# Swapping residues in a nanobody against a Fusarium VOC domain protein

The target is a VOC domain-containing protein from the Fusarium solani species complex.

Target sequence: MQPDSPQTPSLYLNIQTADPNAGLEFYIELGFVSVNEYSDDKNKAFCLPGPNHNICLMNPANARFKEFIRPGTQATDATKVTECLFSIAVEDKEAVYKWLSKAVESGGIADPYTYPNYGADCGMYTRSFVDLGGHMWEVVTLIGSCGGQKADC

Starting nanobody, numbered sequentially along the chain: QVQLVESGGGSVQAGGSLRLSCAASGKTSKISNFGWFRQAPGKEREGVAALSLRYDTTYYADSVKGRFTVSLDNAKNTVYLQMNSLKPEDTALYYCAAEDVGTIATLNPDFYQYWGQGTQVTVSA

A model of the two together, with the target as the first chain:
């Protein structure tokens, strides 16, 4: 199936989980859309909501994930090591709150750390959550600018 | 839902003390942080003190540090703001606030979902 717009690459990020079913439930509650074609009992796939499902996650069980790591290396444990930080830009502050509220209701942890100016960065409103596997997400929205123009923030 | 009711405001001379109370009711078990905010006429609302229930930590604005203390009575679901060495600059409408998602003490009012009606504090020279 060709999309209605110019060919756009799809991004599938693989983040491991102890329980693919629990992972899927968590992300569906956040509003991700399940992708049955890539899902089975050891991996769940789901994409960001919206007209283009070009940014997606694969949530393989730990044992399935190990099939794909480079020989001689080990998979990280996101509950102990921050491997990367995901960021989702949303429409407004109410959307940021709704994302966090759904994450907490589904067993995640909101705003797990403190740093100077947390949530009050120049021109942006930011909060964060951790999913069931320890993966770190920021939810952000643009609220203004520093001195009338966007800063490098 | 959560309801917050402040009390303890009033008039006092500079150098005096007041203790504000904020009684929480409703689904209080979901509260993760309390905050005290204030707004003087013609100024923006500013954070004064905050308390995280998860980490049992507090955070204070520089302008009140050492003079104000936030505390919680879990048995009464009541948070307090002890205000000592009051200055005319402390004159404001004081608000209690609570949030139900975050885990850190914060003075950012945009993190708080539940707000009281406010109690007036007036400090005369």
């Amino acid at each position: 199936m060709q999309p209605d717009s110019p060919q756009t690459p799809s991004l599938y990020l693989n983040i491991q989980t102890a329980d693919p079913n629990a992972g899927l439930e968590f992300y569906i509650e956040l509003g991700f859309v399940s992708v049955n074609e890539y899902s089975d009992d050891k991996n769940k796939a789901f994409c960001l909501p919206g007209p283009n499902h070009n940014i997606c996650l694969m949530n393989p069980a730990n044992a399935r994930f190990k099939e794909f790591i480079r020989p001689g290396t080990q998979a990280t444990d996101a509950t102990k090591v921050t491997e990367c930080l995901f960021s989702i830009a949303v429409e407004d502050k109410e959307a940021v709150y709704k994302w966090l509220s759904k994450a907490v209701e589904s067993g995640g942890i909101a705003d797990p750390y403190t740093y100077p100016n947390y949530g009050a960065d120049c021109g942006m409103y930011t909060r964060s959550f951790v999913d069931l596997g320890g993966h770190m997400w920021e939810v952000v929205t643009l609220i203004g600018s520093c001195g009338g123009q966007k800063a490098d923030c | 839902q959560v309801q917050l009711v402040e009390s303890g405001g009033g008039s006092v001379q500079a150098g005096g003390s007041l203790r504000l109370s904020c009684a929480a009711s409703g689904k209080t078990s979901k509260i993760s942080n309390f905050g005290w905010f204030r707004q003087a006429p013609g100024k923006e609302r500013e954070g004064v003190a905050a308390l995280s229930l998860r980490y049992d930590t507090t955070y204070y604005a520089d302008s009140v540090k050492g003079r104000f203390t936030v505390s919680l009575d879990n048995a009464k679901n009541t948070v307090y703001l002890q205000m000592n060495s009051l200055k005319p600059e402390d004159t404001a409408l004081y608000y209690c606030a609570a949030e139900d998602v975050g885990t850190i003490a914060t003075l950012n009012p945009d993190f708080y979902q539940y707000w009281g009606q406010g109690t007036q504090v007036t400090v005369s020279a």

Every structure and binding outcome here comes from prediction, not measurement.

## Trial 1: D56->G and I104->T

The nanobody's D56, in CDR2, has no lasting target contact, while I104, in CDR3, rests against the target's Y113 and T114. Predicted binding is stronger, and both swaps are kept. G56 makes no steady contact either. T104 retains the packing and adds hydrogen bonds to the target backbone at D111, P112 and Y113. A hydroxyl plausibly suits this loop's exposed backbone, though G56 may also contribute.

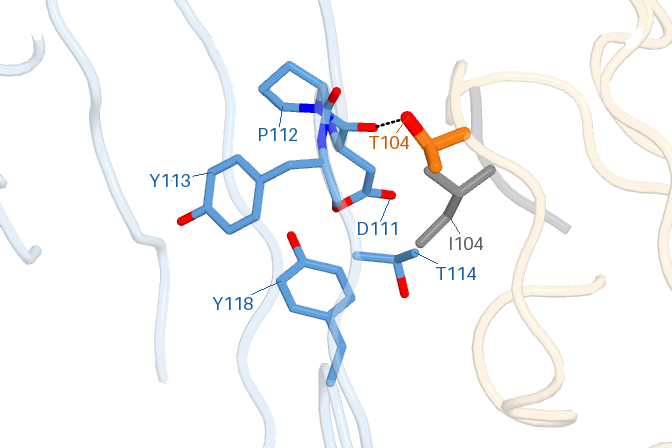
I104->T beside target D111, P112, Y113 and T114, with the old side chain gray, the new one orange and target residues blue. Throughout, dashed lines are the polar contacts of just the one model drawn; the text follows the consensus of the predictions, so the two can differ.

## Trial 2: G102->S and T106->N

In CDR3, G102 grazes the target's A110, D111 and R127, and T106 has no regular partner. The pair comes out behind the best design so far in the prediction. S102 hydrogen-bonds to target D111 and R127, and N106 brushes T114 and Y115. These added contacts do not explain the loss.

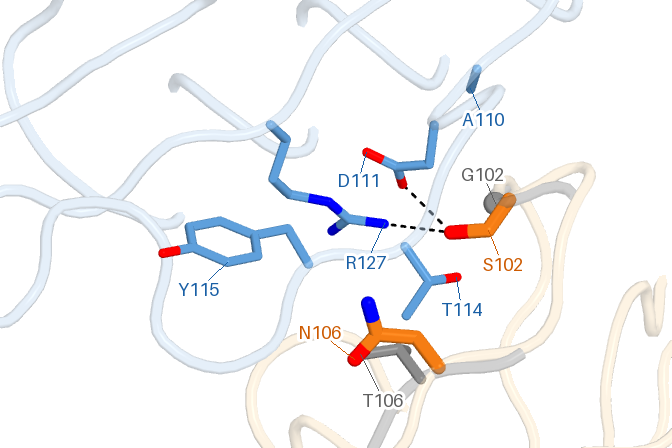
G102->S and T106->N with target A110, D111, T114, Y115 and R127.

## Trial 3: T106->N and P109->S

Neither T106 nor P109, both in CDR3, steadily touches the target. Predicted binding is much weaker, and no reliable complex emerges. Proline restricts the backbone, so replacing it might loosen the loop, but the two effects cannot be separated.

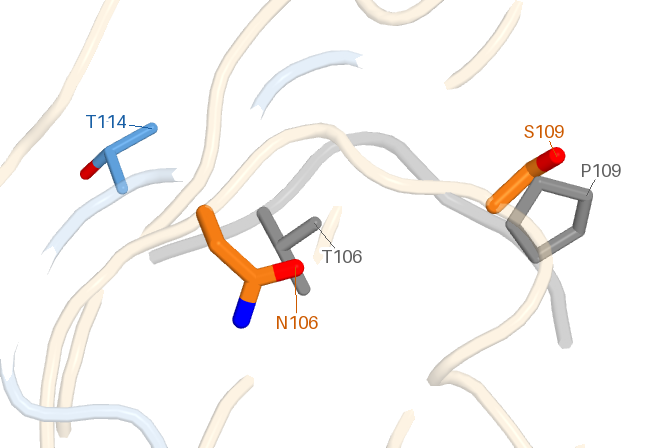
T106->N and P109->S with target T114.

## Trial 4: N33->L and G102->S

N33, in CDR1, has no stable target contact, and G102 lies lightly against target A110, D111 and R127. This variant is predicted to bind far worse, with its placement uncertain. S102 still allowed a defined complex in trial 2, so suspicion falls on L33 or the combination.

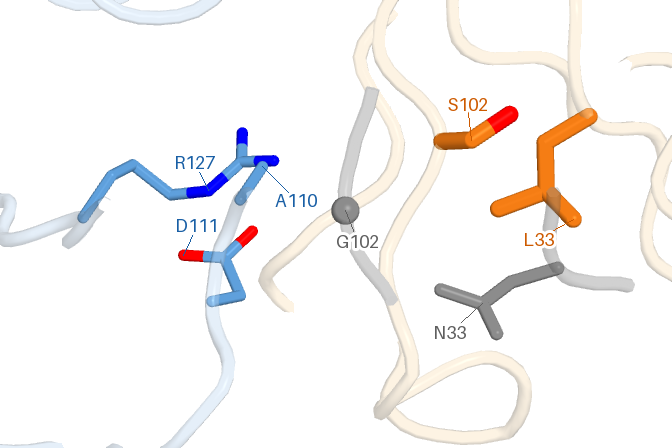
G102->S and N33->L with target A110, D111 and R127.

## Trial 5: G102->S and P109->S

These swaps replace the glycine skimming the target and the proline with no steady contact. Together they are predicted to diminish binding. S102 presses on target D111, and S109 finds no partner. The nanobody's E99 loses its salt bridge to target R127, and T104 its packing on Y113, suggesting that CDR3 has shifted.

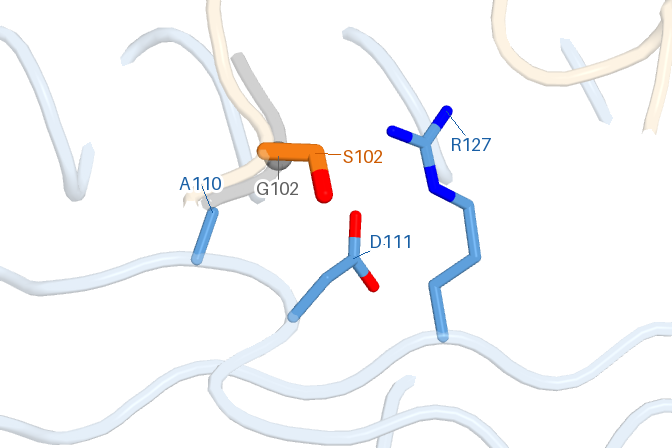
G102->S with target A110, D111 and R127.

## Trial 6: G102->N and F111->T

Besides G102, this trial changes CDR3's F111, which lies against target D111, Y118, G119, Y125 and R127. The design falls far behind in the prediction and has no dependable binding position. Crowding at 102 is one possible cause, but the change at 111 is not isolated.

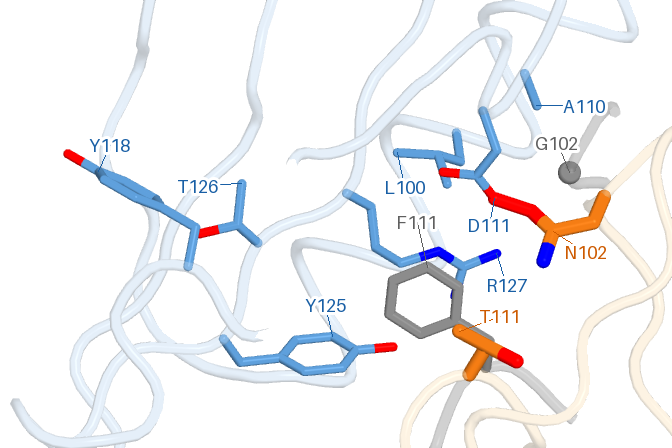
F111->T and G102->N with target A110, D111, Y118, Y125 and R127.

## Trial 7: G102->A and D110->W

G102 has only glancing contacts, whereas CDR3's D110 forms a salt bridge with target K93, packs against Y125 and hydrogen-bonds to it through its own backbone. Predicted binding is far weaker, leaving no trustworthy complex. Tryptophan cannot pair with lysine's charge, and even alanine may crowd position 102.

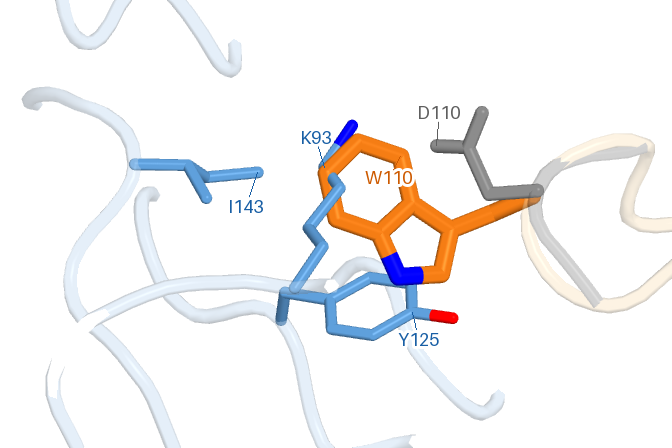
D110->W, laid onto the earlier design's pose, with target K93, Y125 and I143.

## Trial 8: R54->Y and V101->W

R54, in CDR2, just reaches target I109, and V101, in CDR3, sits against Y97 and S101 on a target helix. The swaps are predicted to diminish binding sharply, and the nanobody's position becomes unclear. Tryptophan may be too large for valine's place, although Y54 could share responsibility.

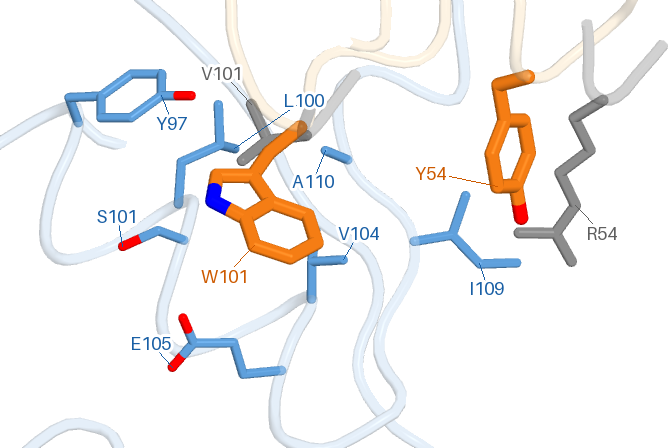
V101->W and R54->Y with target Y97, L100, S101 and I109.

## Trial 9: T104->M and D110->E

T104 hydrogen-bonds along the target backbone from D111 to Y113, and D110 engages target K93 and Y125. The variant is predicted to bind worse, so the trial 1 design stays. E110 preserves aspartate's contacts. M104 lies against target P112, Y113 and T114 but loses the hydrogen bonds, which probably accounts for some of the decline.

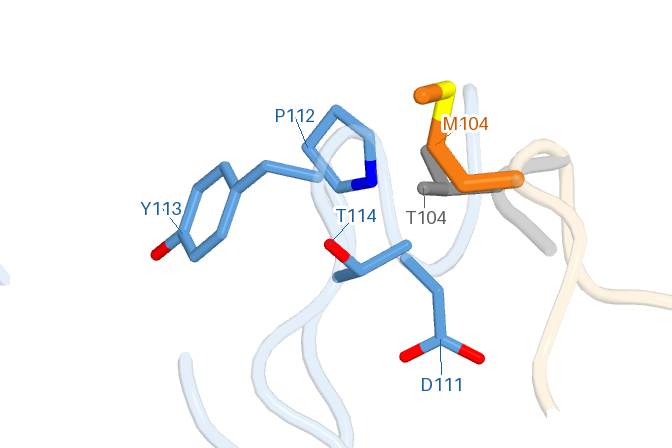
T104->M with target D111, P112, Y113 and T114.

## Trial 10: R54->Q and N108->H

R54 makes slight contact with target I109, while CDR3's N108 hydrogen-bonds to the backbone of target Y118. In the prediction this pair comes out far behind, without a convincing complex. Histidine's ring may not reproduce the amide's bond, though losing R54 could matter too.

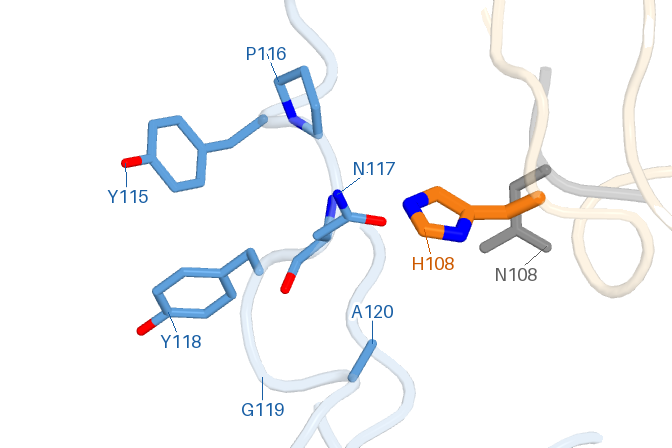
N108->H with target N117, Y118 and G119.

## Trial 11: D100->I and V101->R

In CDR3, D100 hydrogen-bonds to target Y97, and V101 nestles against Y97 and S101. Predicted binding is much weaker, and no placement is credible. Isoleucine's side chain cannot hydrogen-bond, and arginine puts a long, charged group where a compact nonpolar one sat. Either could disturb the contact with the helix.

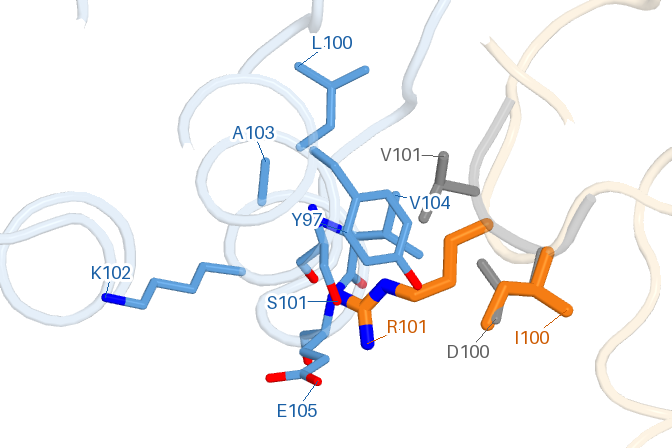
V101->R and D100->I, laid onto the earlier design's pose, with target Y97, L100 and S101.

## Trial 12: D100->E and Q113->K

Both CDR3 residues meet target Y97, D100 through a hydrogen bond and Q113 through packing. The design is predicted to bind much worse, with no well-defined complex. Glutamate keeps the charge but reaches farther, so this site may need precise geometry, or it may disfavor lysine's added charge.

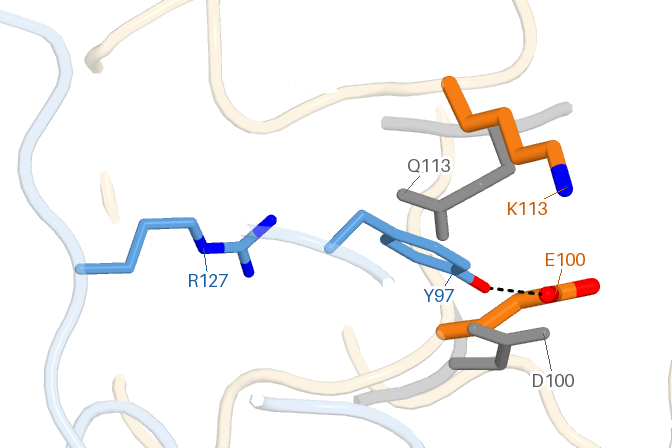
D100->E and Q113->K with target Y97 and R127.

## Trial 13: T103->D and T104->V

CDR3's T103 leans on target I109 and hydrogen-bonds to the backbone of A110 and D111, and T104 continues the bonding through Y113. Predicted binding weakens greatly, and the arrangement becomes unreliable. Both hydroxyls are gone, and aspartate brings negative charge near target D111, a plausible source of repulsion.

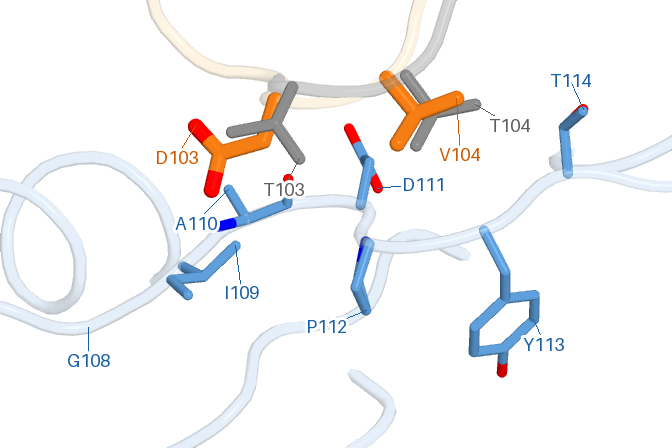
T104->V and T103->D, laid onto the earlier design's pose, with target I109, A110, D111 and Y113.

## Trial 14: T104->I and F111->N

T104 bonds to the target loop's backbone, and F111 spreads over target D111, Y118, G119, Y125 and R127. The pair is predicted to boost binding and gives the best design so far. I104 keeps only the backbone-to-backbone bond with D111, while packing against P112, Y113 and T114. N111 hydrogen-bonds to target Y125, packs against R127 and bonds to it through its own backbone. Since I104 restores the starting residue, N111 is the likelier source of the gain, its amide perhaps suiting these polar neighbors.

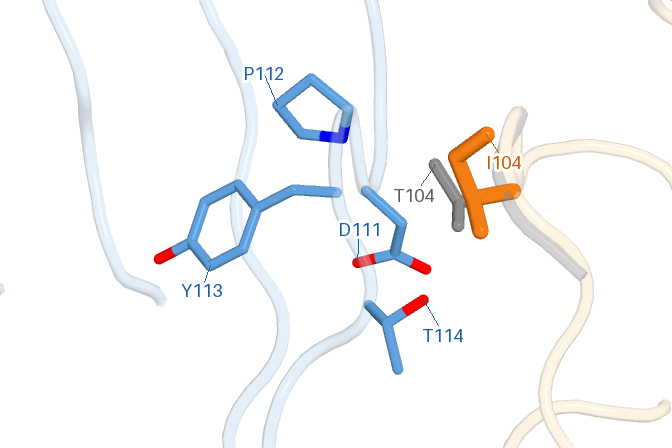
T104->I with target D111, P112, Y113 and T114.

## Trial 15: Y55->N and I104->T

Y55, in CDR2, has no consistent target contact, while I104 bonds to target D111 and lies along P112 to T114. The variant comes out ahead in the prediction, and both swaps carry forward. N55 has no steady partner. T104 trades packing for added hydrogen bonds to the backbone of target D111 and P112, while N111 loses its backbone bond to R127. The result echoes trial 1, although again a CDR2 swap may contribute.

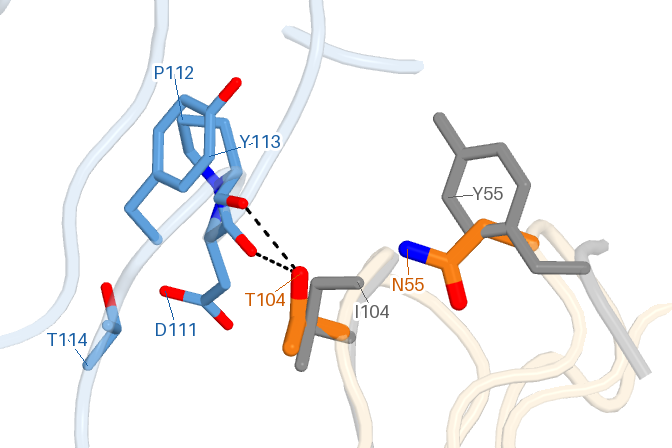
I104->T and Y55->N with target D111, P112, Y113 and T114.

## Trial 16: G102->W and D110->Y

G102 still skims target A110, D111 and R127, and D110 holds K93 and Y125. Predicted binding is far weaker than for the best design so far, with no reliable complex. Tryptophan probably overfills the space at 102, and tyrosine gives up the salt bridge.

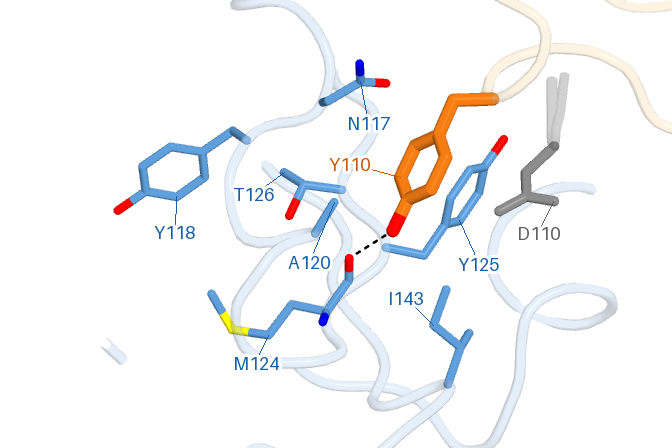
D110->Y with target Y118, Y125 and I143.

## The resulting design

The best design overall comes from trial 15 and carries Y55->N, D56->G, I104->T and F111->N. It is predicted to bind far better than the starting nanobody, with moderate confidence in the modelled interface.

Final sequence: QVQLVESGGGSVQAGGSLRLSCAASGKTSKISNFGWFRQAPGKEREGVAALSLRNGTTYYADSVKGRFTVSLDNAKNTVYLQMNSLKPEDTALYYCAAEDVGTTATLNPDNYQYWGQGTQVTVSA

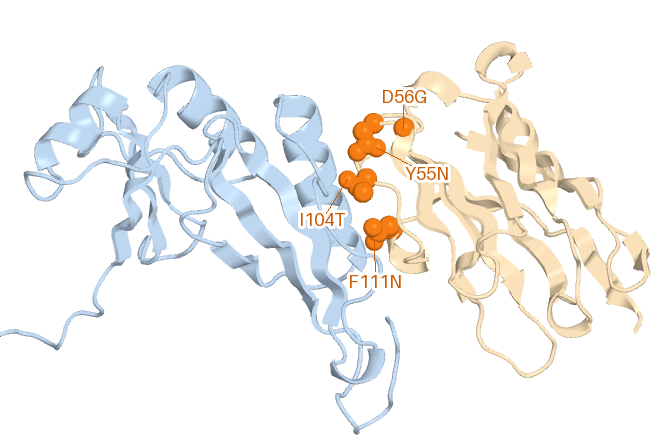
The whole final complex, with the target pale blue, the nanobody pale orange and side chains that differ from the start as orange spheres.

## What this target wants from a binder

The predictions favor an interface carried by CDR3. Against the target helix bearing Y97, L100 and S101, they favor a short hydrogen-bonding acid at nanobody position 100, compact valine at 101 and neutral glutamine at 113. Along the target loop from I109 to P112, they favor threonines at 103 and 104 that bond to exposed backbone, though isoleucine is workable at 104.

The nanobody's acids E99 and D110 pair with target R127 and K93, respectively. Asparagine appears to suit both 108, beside target Y118, and 111, between Y125 and R127.

The predictions argue against any side chain at 102, bulk at 101, aromatics at 110 and negative charge at 103. Swaps at 33, 54, 106 and 109 also appear only in variants with weaker predicted binding, despite little direct contact. Because every trial changes two residues, each of these preferences remains an inference.